Target, dihydrofolate reductase from Alcaligenaceae: MPPGPPIRLVVAYTDNRVIGRDGAMPWRLPADLAHFKRSTLGHPIIMGRKTWLSLGRPLPGRRNLVLSRDPAFAAPGAEHHATLEAALASCAQADLVCVIGGEQVFRLALPLADELIATEIHADLDGDTWFPPLPAGQWRETERLPQPPENGLAYDFVTYRRVPGTQAA

Starting design, a minibinder of 70 residues: MTLMEVVEKAEVEAYREISKLYQKIEELEKSGKLSPELAKKMLEGAKDLQEAVMEAFEKLEELVKEWEKQ

Co-folded model of the target and the binder:
């Protein structure tokens, strides 16, 4: 099997690894919104049904690919795929593919991913969806950019890269 | 500062002002000065505004990139 394009995970999570509550993020970080746009613009973005519904419309400047097992699911302005594997296959010509959530899609993508662009929010917040822990020895922090606090939250933009030879085939 | 850097800073600043709008609407709802129904509509409007701002900055960034190639 030829290797596919690199896979970038793009996510914001808290110290207790919360990514969502009741279908939304339980924070607002303006600089992170801009950072997310810069990290994904021009690349296909793969997401689950709940994340799609949270967005409410397709993100411009990017192919929007929504994973759902429901064959009748409609996502106007987006592409529907039943599996992560099908979505990735449809992106064979892309230079980079981004995965933007939610929890189950991150769990499926993490063993395959090459790069993690993380916003690490230094708070413990209540939530109902989480980003999985990084498996020991598979990921290396390569950059950490502390950000000015916003809305009472301290946070960093962090890049992790996969340690070569640790990727699931 | 480059023109692209100026544009990027303006975008973040716009999102900061919209965040203040969200905060104020939520404050008024929690204090009982806005009904939940009206607060919901205002928050939807703020979300629409944020999306429009994002799209406008994407268009402006494309033009700056085009100018930089000249």
């Amino acid at each position: 099997m030829p290797p596919g394009p690199p896979i970038r995970l793009v996510v914001a999570y808290t110290d207790n690894r919360v990514i969502g509550r009741d279908g939304a993020m339980p924070w607002r970080l303006p600089a992170d919104l801009a950072h997310f746009k810069r990290s994904t613009l021009g690349h296909p973005i793969i997401m689950g049904r709940k994340t799609w519904l949270s967005l409410g419309r397709p993100l411009p400047g990017r192919r929007n690919l929504v994973l759902s097992r429901d064959p009748a699911f409609a996502a106007p302005g987006a592409e529907h795929h039943a599996t992560l594997e099908a979505a990735l296959a449809s992106c064979a010509q892309a230079d980079l593919v981004c995965v933007i959530g939610g929890e189950q899609v991150f769990r499926l993508a993490l063993p395959l991913a090459d790069e993690l662009i993380a916003t690490e929010i230094h708070a413990d917040l209540d939530g109902d969806t989480w980003f999985p822990p990084l498996p020991a020895g598979q990921w290396r922090e390569t950059e950490r950019l502390p950000q000015p606090p916003e809305n009472g939250l301290a946070y960093d933009f962090v890049t992790y890269r996969r340690v070569p030879g640790t990727q699931a085939a | 500062m480059t023109l692209m850097e100026v544009v990027e800073k303006a975008e973040v600043e716009a999102y900061r002002e919209i965040s203040k709008l969200y905060q104020k609407i939520e404050e008024l709802e929690k204090s009982g000065k806005l009904s939940p129904e009206l607060a919901k509509k205002m928050l939807e409007g703020a979300k629409d505004l944020q999306e429009a701002v994002m799209e406008a900055f994407e268009k402006l960034e494309e033009l700056v990139k085009e100018w930089e190639k000249q």

The site on the target combined nonpolar residues, including P30, A31, L33, A34 and L41, with the basic side chains of R28, K37, R57 and R62. Helix 1 of the binder lay against the target's stretch from R28 to K37 and also reached its loop residues E150 and N151. Helix 2 met the target at L33, K37 and L41 and along the segment from S54 to R62. All structures and effects on binding described here were computed, not measured. Each variant was compared with the baseline, meaning the best design up to that point, and every replacement was made in the binder.

Y15F removed the hydroxyl from a helix 1 tyrosine that rested on target residues P30, L33 and A34. When it was introduced into the starting design, predicted binding was weakened, and the tyrosine was retained. The variant could not be placed reliably on the target, so there were no new contacts from which to explain the loss.

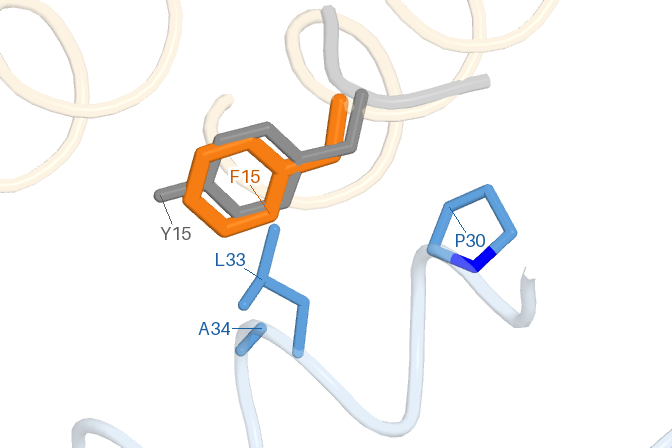
Y15F is shown beside target P30, L33 and A34, with the old side chain in gray, the new one in orange and the target's residues in blue. Each close-up shows one of several predicted models, with close polar atoms joined by dashes; the text goes by what most predictions agree on, which may be fewer bonds.

E58D shortened a helix 2 glutamate that lay against target K37 and L41 and formed a salt bridge with target R62. The variant brought neither gain nor loss in predicted binding, and the baseline stood. The aspartate touched the target at K37 and P60 and made salt bridges with both K37 and R62. The shorter acid appeared to have exchanged one set of contacts for another of similar value.

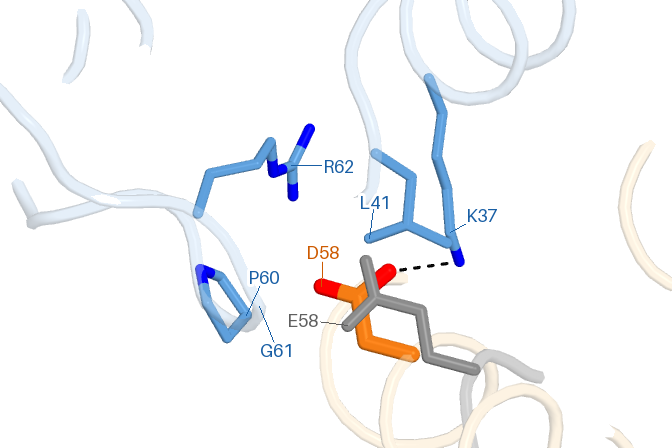
E58D is shown with target K37, L41, P60, G61 and R62.

E11Q put a neutral amide in place of a helix 1 glutamate that leaned on target K37 and paired with its charge. With this replacement in place, the target was predicted to be engaged far worse than by the baseline, and it was not kept. No dependable bound arrangement emerged. Because glutamine is close to glutamate in size, the missing negative charge was the likely cause.

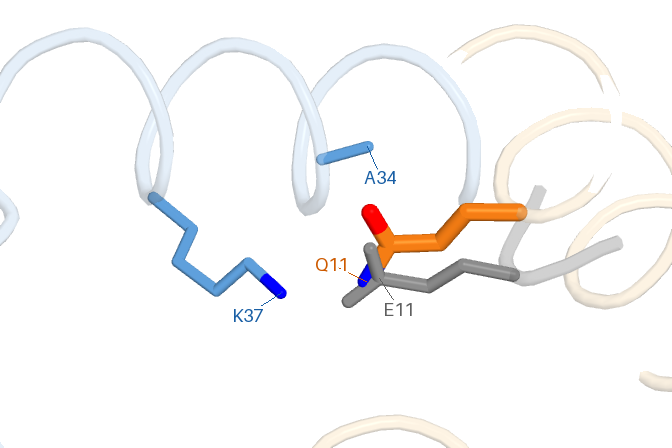
E11Q is shown with target A34 and K37.

E11D kept the charge at the same position but took one methylene out of the side chain that reached target K37. In the predictions, this variant looked like a far worse binder than the baseline and was set aside. Its position on the target was also uncertain. Taken with E11Q, the result suggested that the pairing with the lysine needed the reach of glutamate as well as its charge.

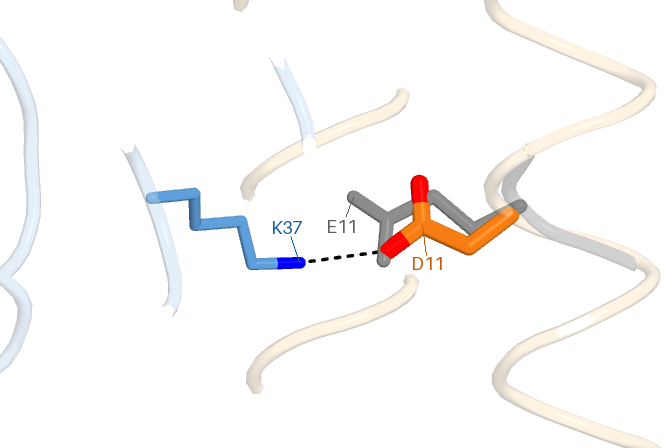
E11D is shown with target K37.

E58I placed a branched hydrocarbon where the helix 2 glutamate had touched target K37 and L41 and paired with target R62. When it was introduced, predicted binding improved greatly, and the variant became the baseline. The isoleucine gave up the salt bridge and settled against target L41 and P60. Covering these nonpolar residues was probably worth more than the ion pairs offered by either acid, which carry a cost in displaced water.

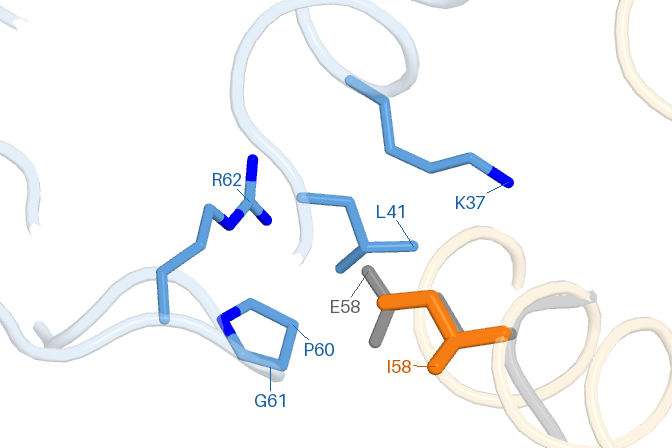
E58I is shown with target K37, L41, P60, G61 and R62.

Y15A, made in the design now carrying I58, cut the ring that lay across target P30, L33 and A34 back to a methyl group. The variant was predicted to bind far worse and was dropped. The alanine reached only target P30. Elsewhere, binder K47 lost its hydrogen bond to the backbone of target S54, and binder M54 lost contact with target L33. The ring therefore seemed both to cover a nonpolar patch and to help seat helix 2.

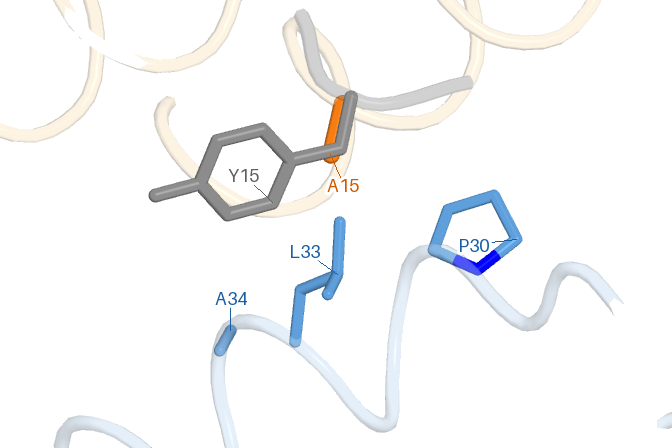
Y15A is shown with target P30, L33 and A34.

R16H substituted histidine for a helix 1 arginine that lay against target P30 and E150 and formed a salt bridge with the latter. With histidine in place, modelled engagement of the target was far poorer than for the baseline, so the arginine stayed. The histidine still touched both residues, but its link to E150 was a hydrogen bond. A shorter, mostly neutral side chain was apparently a poor substitute for a full positive charge beside this acid.

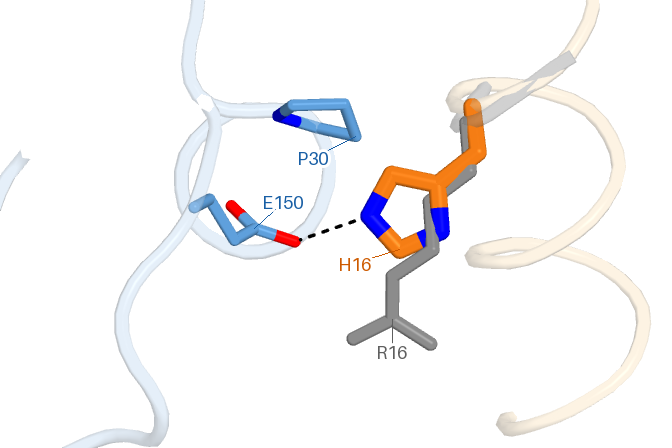
R16H is shown with target P30 and E150.

K47N replaced a helix 2 lysine that donated hydrogen bonds to the backbone of target S54 and L55. The variant looked like a worse binder than the baseline in the predictions and was not carried forward. The asparagine made no consistent contact with the target. Although its amide can form hydrogen bonds, it was probably too short to span the distance that lysine had covered.

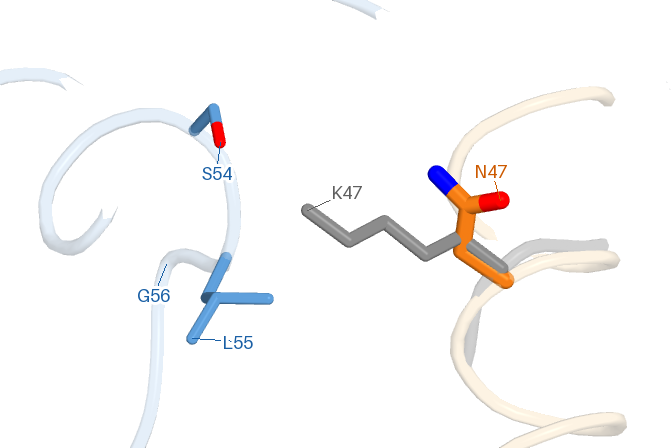
K47N is shown with target S54, L55 and G56.

Y22W enlarged a helix 1 aromatic residue that rested against target R28. When it was introduced, predicted binding was essentially unchanged, and the baseline kept its tyrosine. The tryptophan lay on the same arginine. Binder E8 and E61 gained salt bridges with target R38, while binder S19 lost its hydrogen bond to target N151. Either ring seemed to give R28 an adequate flat surface, and the changes elsewhere brought no evident net benefit.

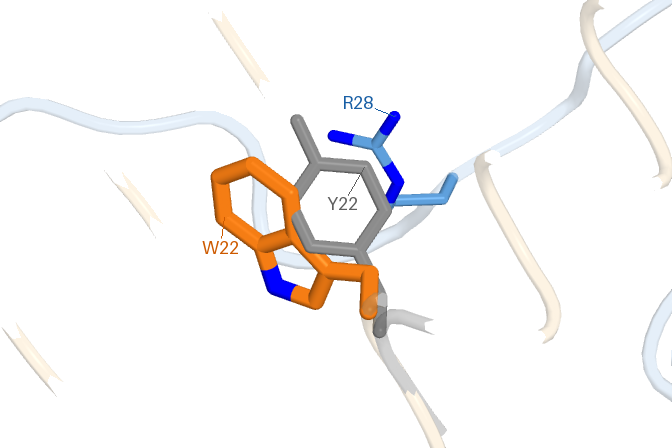
Y22W is shown with target R28.

M54W exchanged a flexible helix 2 methionine, which touched target L33 and K37, for a rigid double ring. The variant was rejected, with far weaker computed binding. The tryptophan kept the earlier partners and added target F36 and P60. Binder E8 also came against target R38, and binder E55 paired with target R57. These added contacts did not explain the loss. One possibility was that the bulky ring fitted only at the cost of strain or poorer seating of its neighbours.

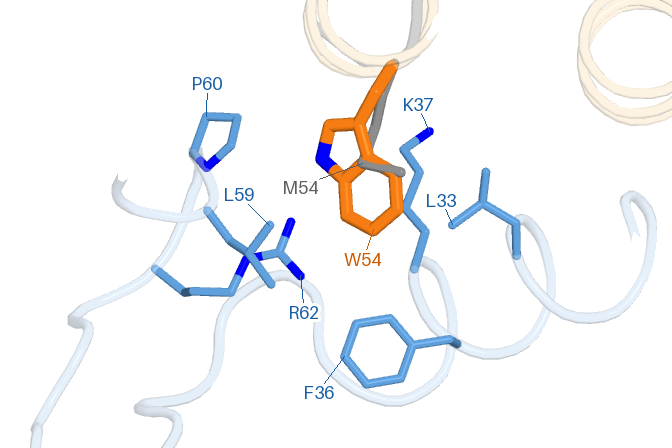
M54W is shown with target L33, F36, K37, L59, P60 and R62.

R16M put a long, uncharged side chain in place of the arginine that contacted target P30 and paired with target E150. With methionine there, the target was predicted to be held far less well than by the baseline, and the replacement was discarded. The methionine kept the contact with P30 but made none with E150. As with histidine, touching the proline was not enough, which pointed to the salt bridge as the main contribution of this position.

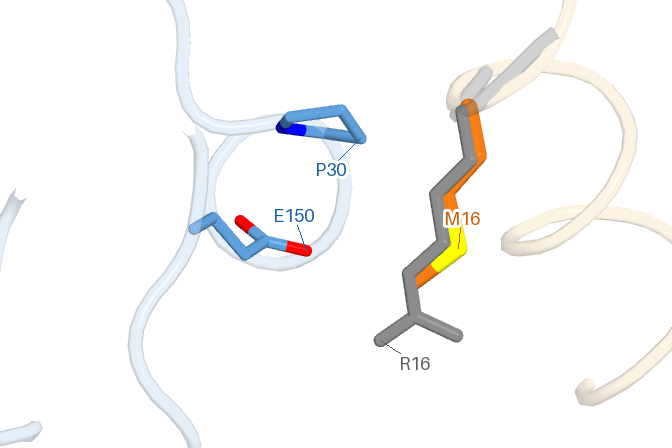
R16M is shown with target P30 and E150.

I58L moved the branch point of the side chain that sat on target L41 and P60, leaving its size and nonpolar character intact. As modelled, the variant looked like a far worse binder than the baseline, and isoleucine was retained. The leucine touched both residues and target K37 as well, so no lost contact accounted for the result. The earlier gain at this position probably depended on the particular shape of isoleucine in addition to its hydrophobicity.

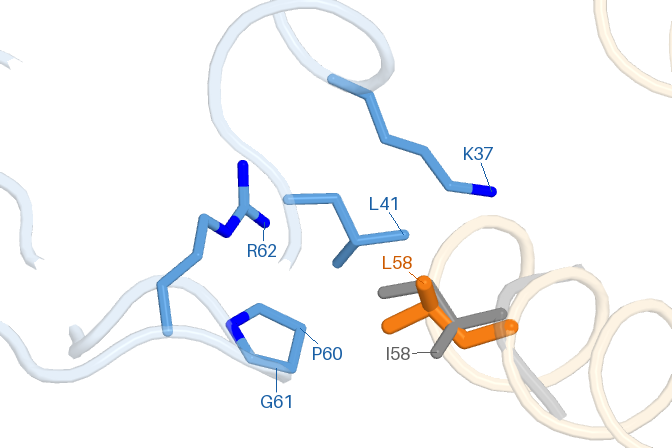
I58L is shown with target K37, L41, P60, G61 and R62.

Y15F was tested again, now alongside I58, removing the hydroxyl from the ring that covered target P30, L33 and A34. When it was introduced into this baseline, predicted binding was weakened, and the tyrosine again stayed. This time the phenylalanine could be placed, and it touched the same target residues. The contacts thus left the preference unexplained, although the hydroxyl may have improved the fit or the solvation of the ring's edge.

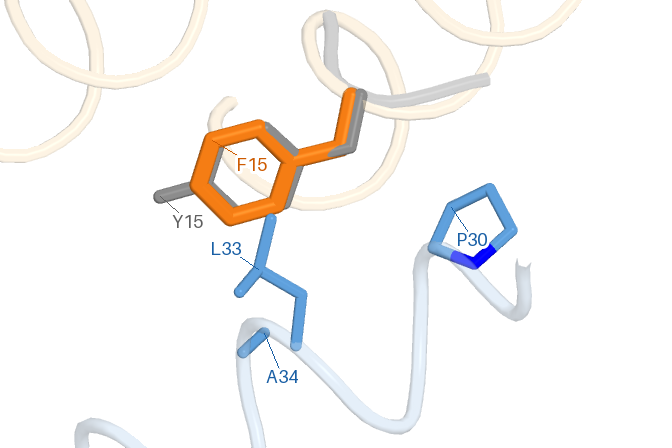
Y15F is shown with target P30, L33 and A34.

E51Y introduced an aromatic ring in place of a helix 2 glutamate that lay along target R57 and formed a salt bridge with it. The variant was predicted to bind better and was kept, giving a baseline with both Y51 and I58. The tyrosine remained against R57, extended onto target L59 and P60, and formed a hydrogen bond to the backbone of target L55. Broader coverage of the loop, together with this polar anchor, likely outweighed the lost ion pair.

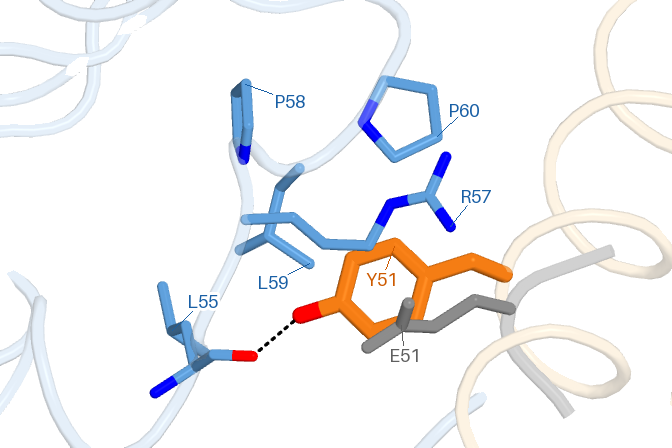
E51Y is shown with target L55, R57, P58, L59 and P60.

E11Q was repeated on this new baseline, neutralizing the glutamate that touched target K37 and paired with it. With glutamine in place, computed engagement of the target was far worse, and the glutamate was kept. The amide formed only a hydrogen bond with K37. On helix 2, binder M54 lost contact with target L33, and binder E55 with target P60. The salt bridge appeared to help position the whole binder, a role that the gains on helix 2 had not made dispensable.

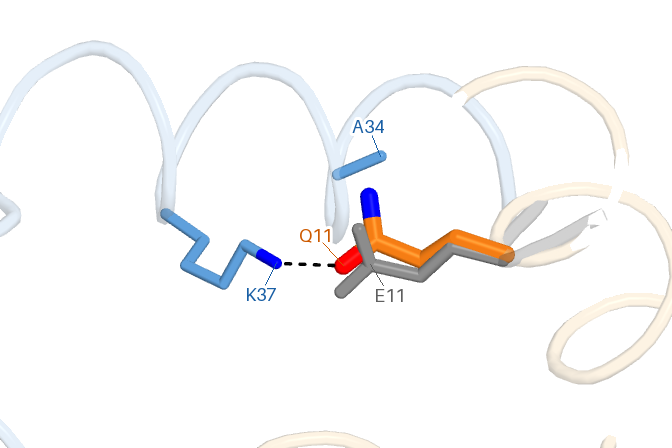
E11Q is shown with target A34 and K37.

E55K reversed the charge of a helix 2 residue that rested on target P60. In the predictions, the variant looked like neither a better nor a worse binder than the baseline, and it was not adopted. The lysine also rested on P60, while binder Y51 lost its hydrogen bond to the backbone of target L55. The proline contact probably relied on the methylene groups common to both side chains, and the tyrosine's hydrogen bond may have mattered less than its ring.

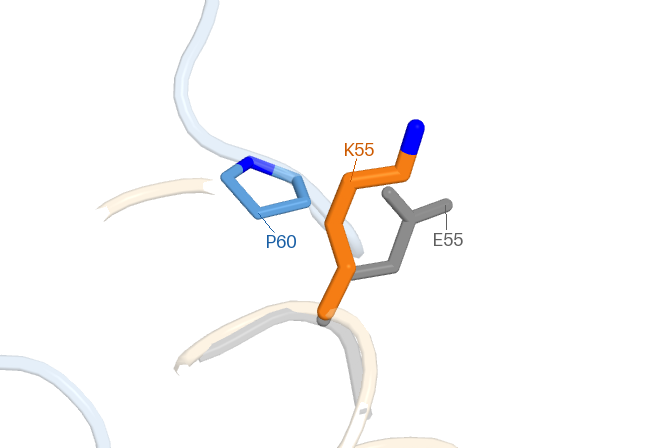
E55K is shown with target P60.

The best design overall carried E51Y/E58I, had a confidently modelled interface and was predicted to bind far better than the starting design. Its sequence was: MTLMEVVEKAEVEAYREISKLYQKIEELEKSGKLSPELAKKMLEGAKDLQYAVMEAFIKLEELVKEWEKQ

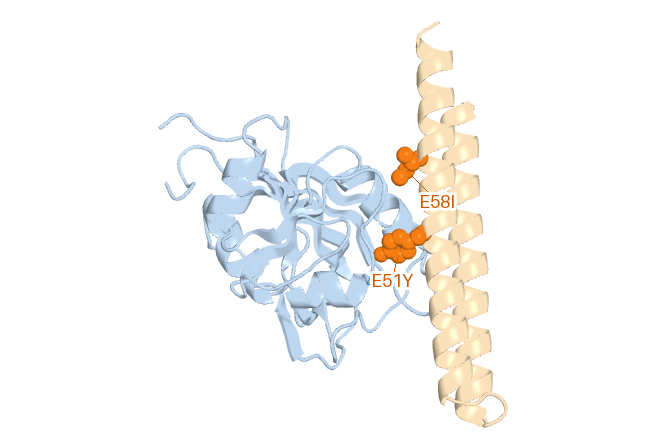
The whole final complex is shown with the target in pale blue, the binder in pale orange and the side chains of E51Y/E58I as orange spheres.

Taken together, the predictions favored a binder that covered the target's nonpolar surfaces with well-fitted side chains and kept specific charge pairs beside them. On helix 1, this meant glutamate at position 11 for target K37, tyrosine at 15 over target P30, L33 and A34, and arginine at 16 for target E150. On helix 2, it meant lysine at 47 to reach the backbone of target S54 and L55, tyrosine at 51 across target R57, L59 and P60, methionine at 54 against target L33, K37 and P60, and isoleucine at 58 against target K37, L41 and P60. Binder position 22 accepted tyrosine or tryptophan, and position 55 accepted glutamate or lysine.

The predictions disfavored removing the charge at binder positions 11 or 16, shortening the side chain at 11 or 47, trimming the tyrosine at 15, and placing tryptophan at 54 or leucine at 58. Salt bridges were not equally valuable: those at 11 and 16 appeared important, whereas those at 51 and 58 were better exchanged for side chains that fitted the surface around target P60. Additional contacts did not by themselves bring stronger predicted binding.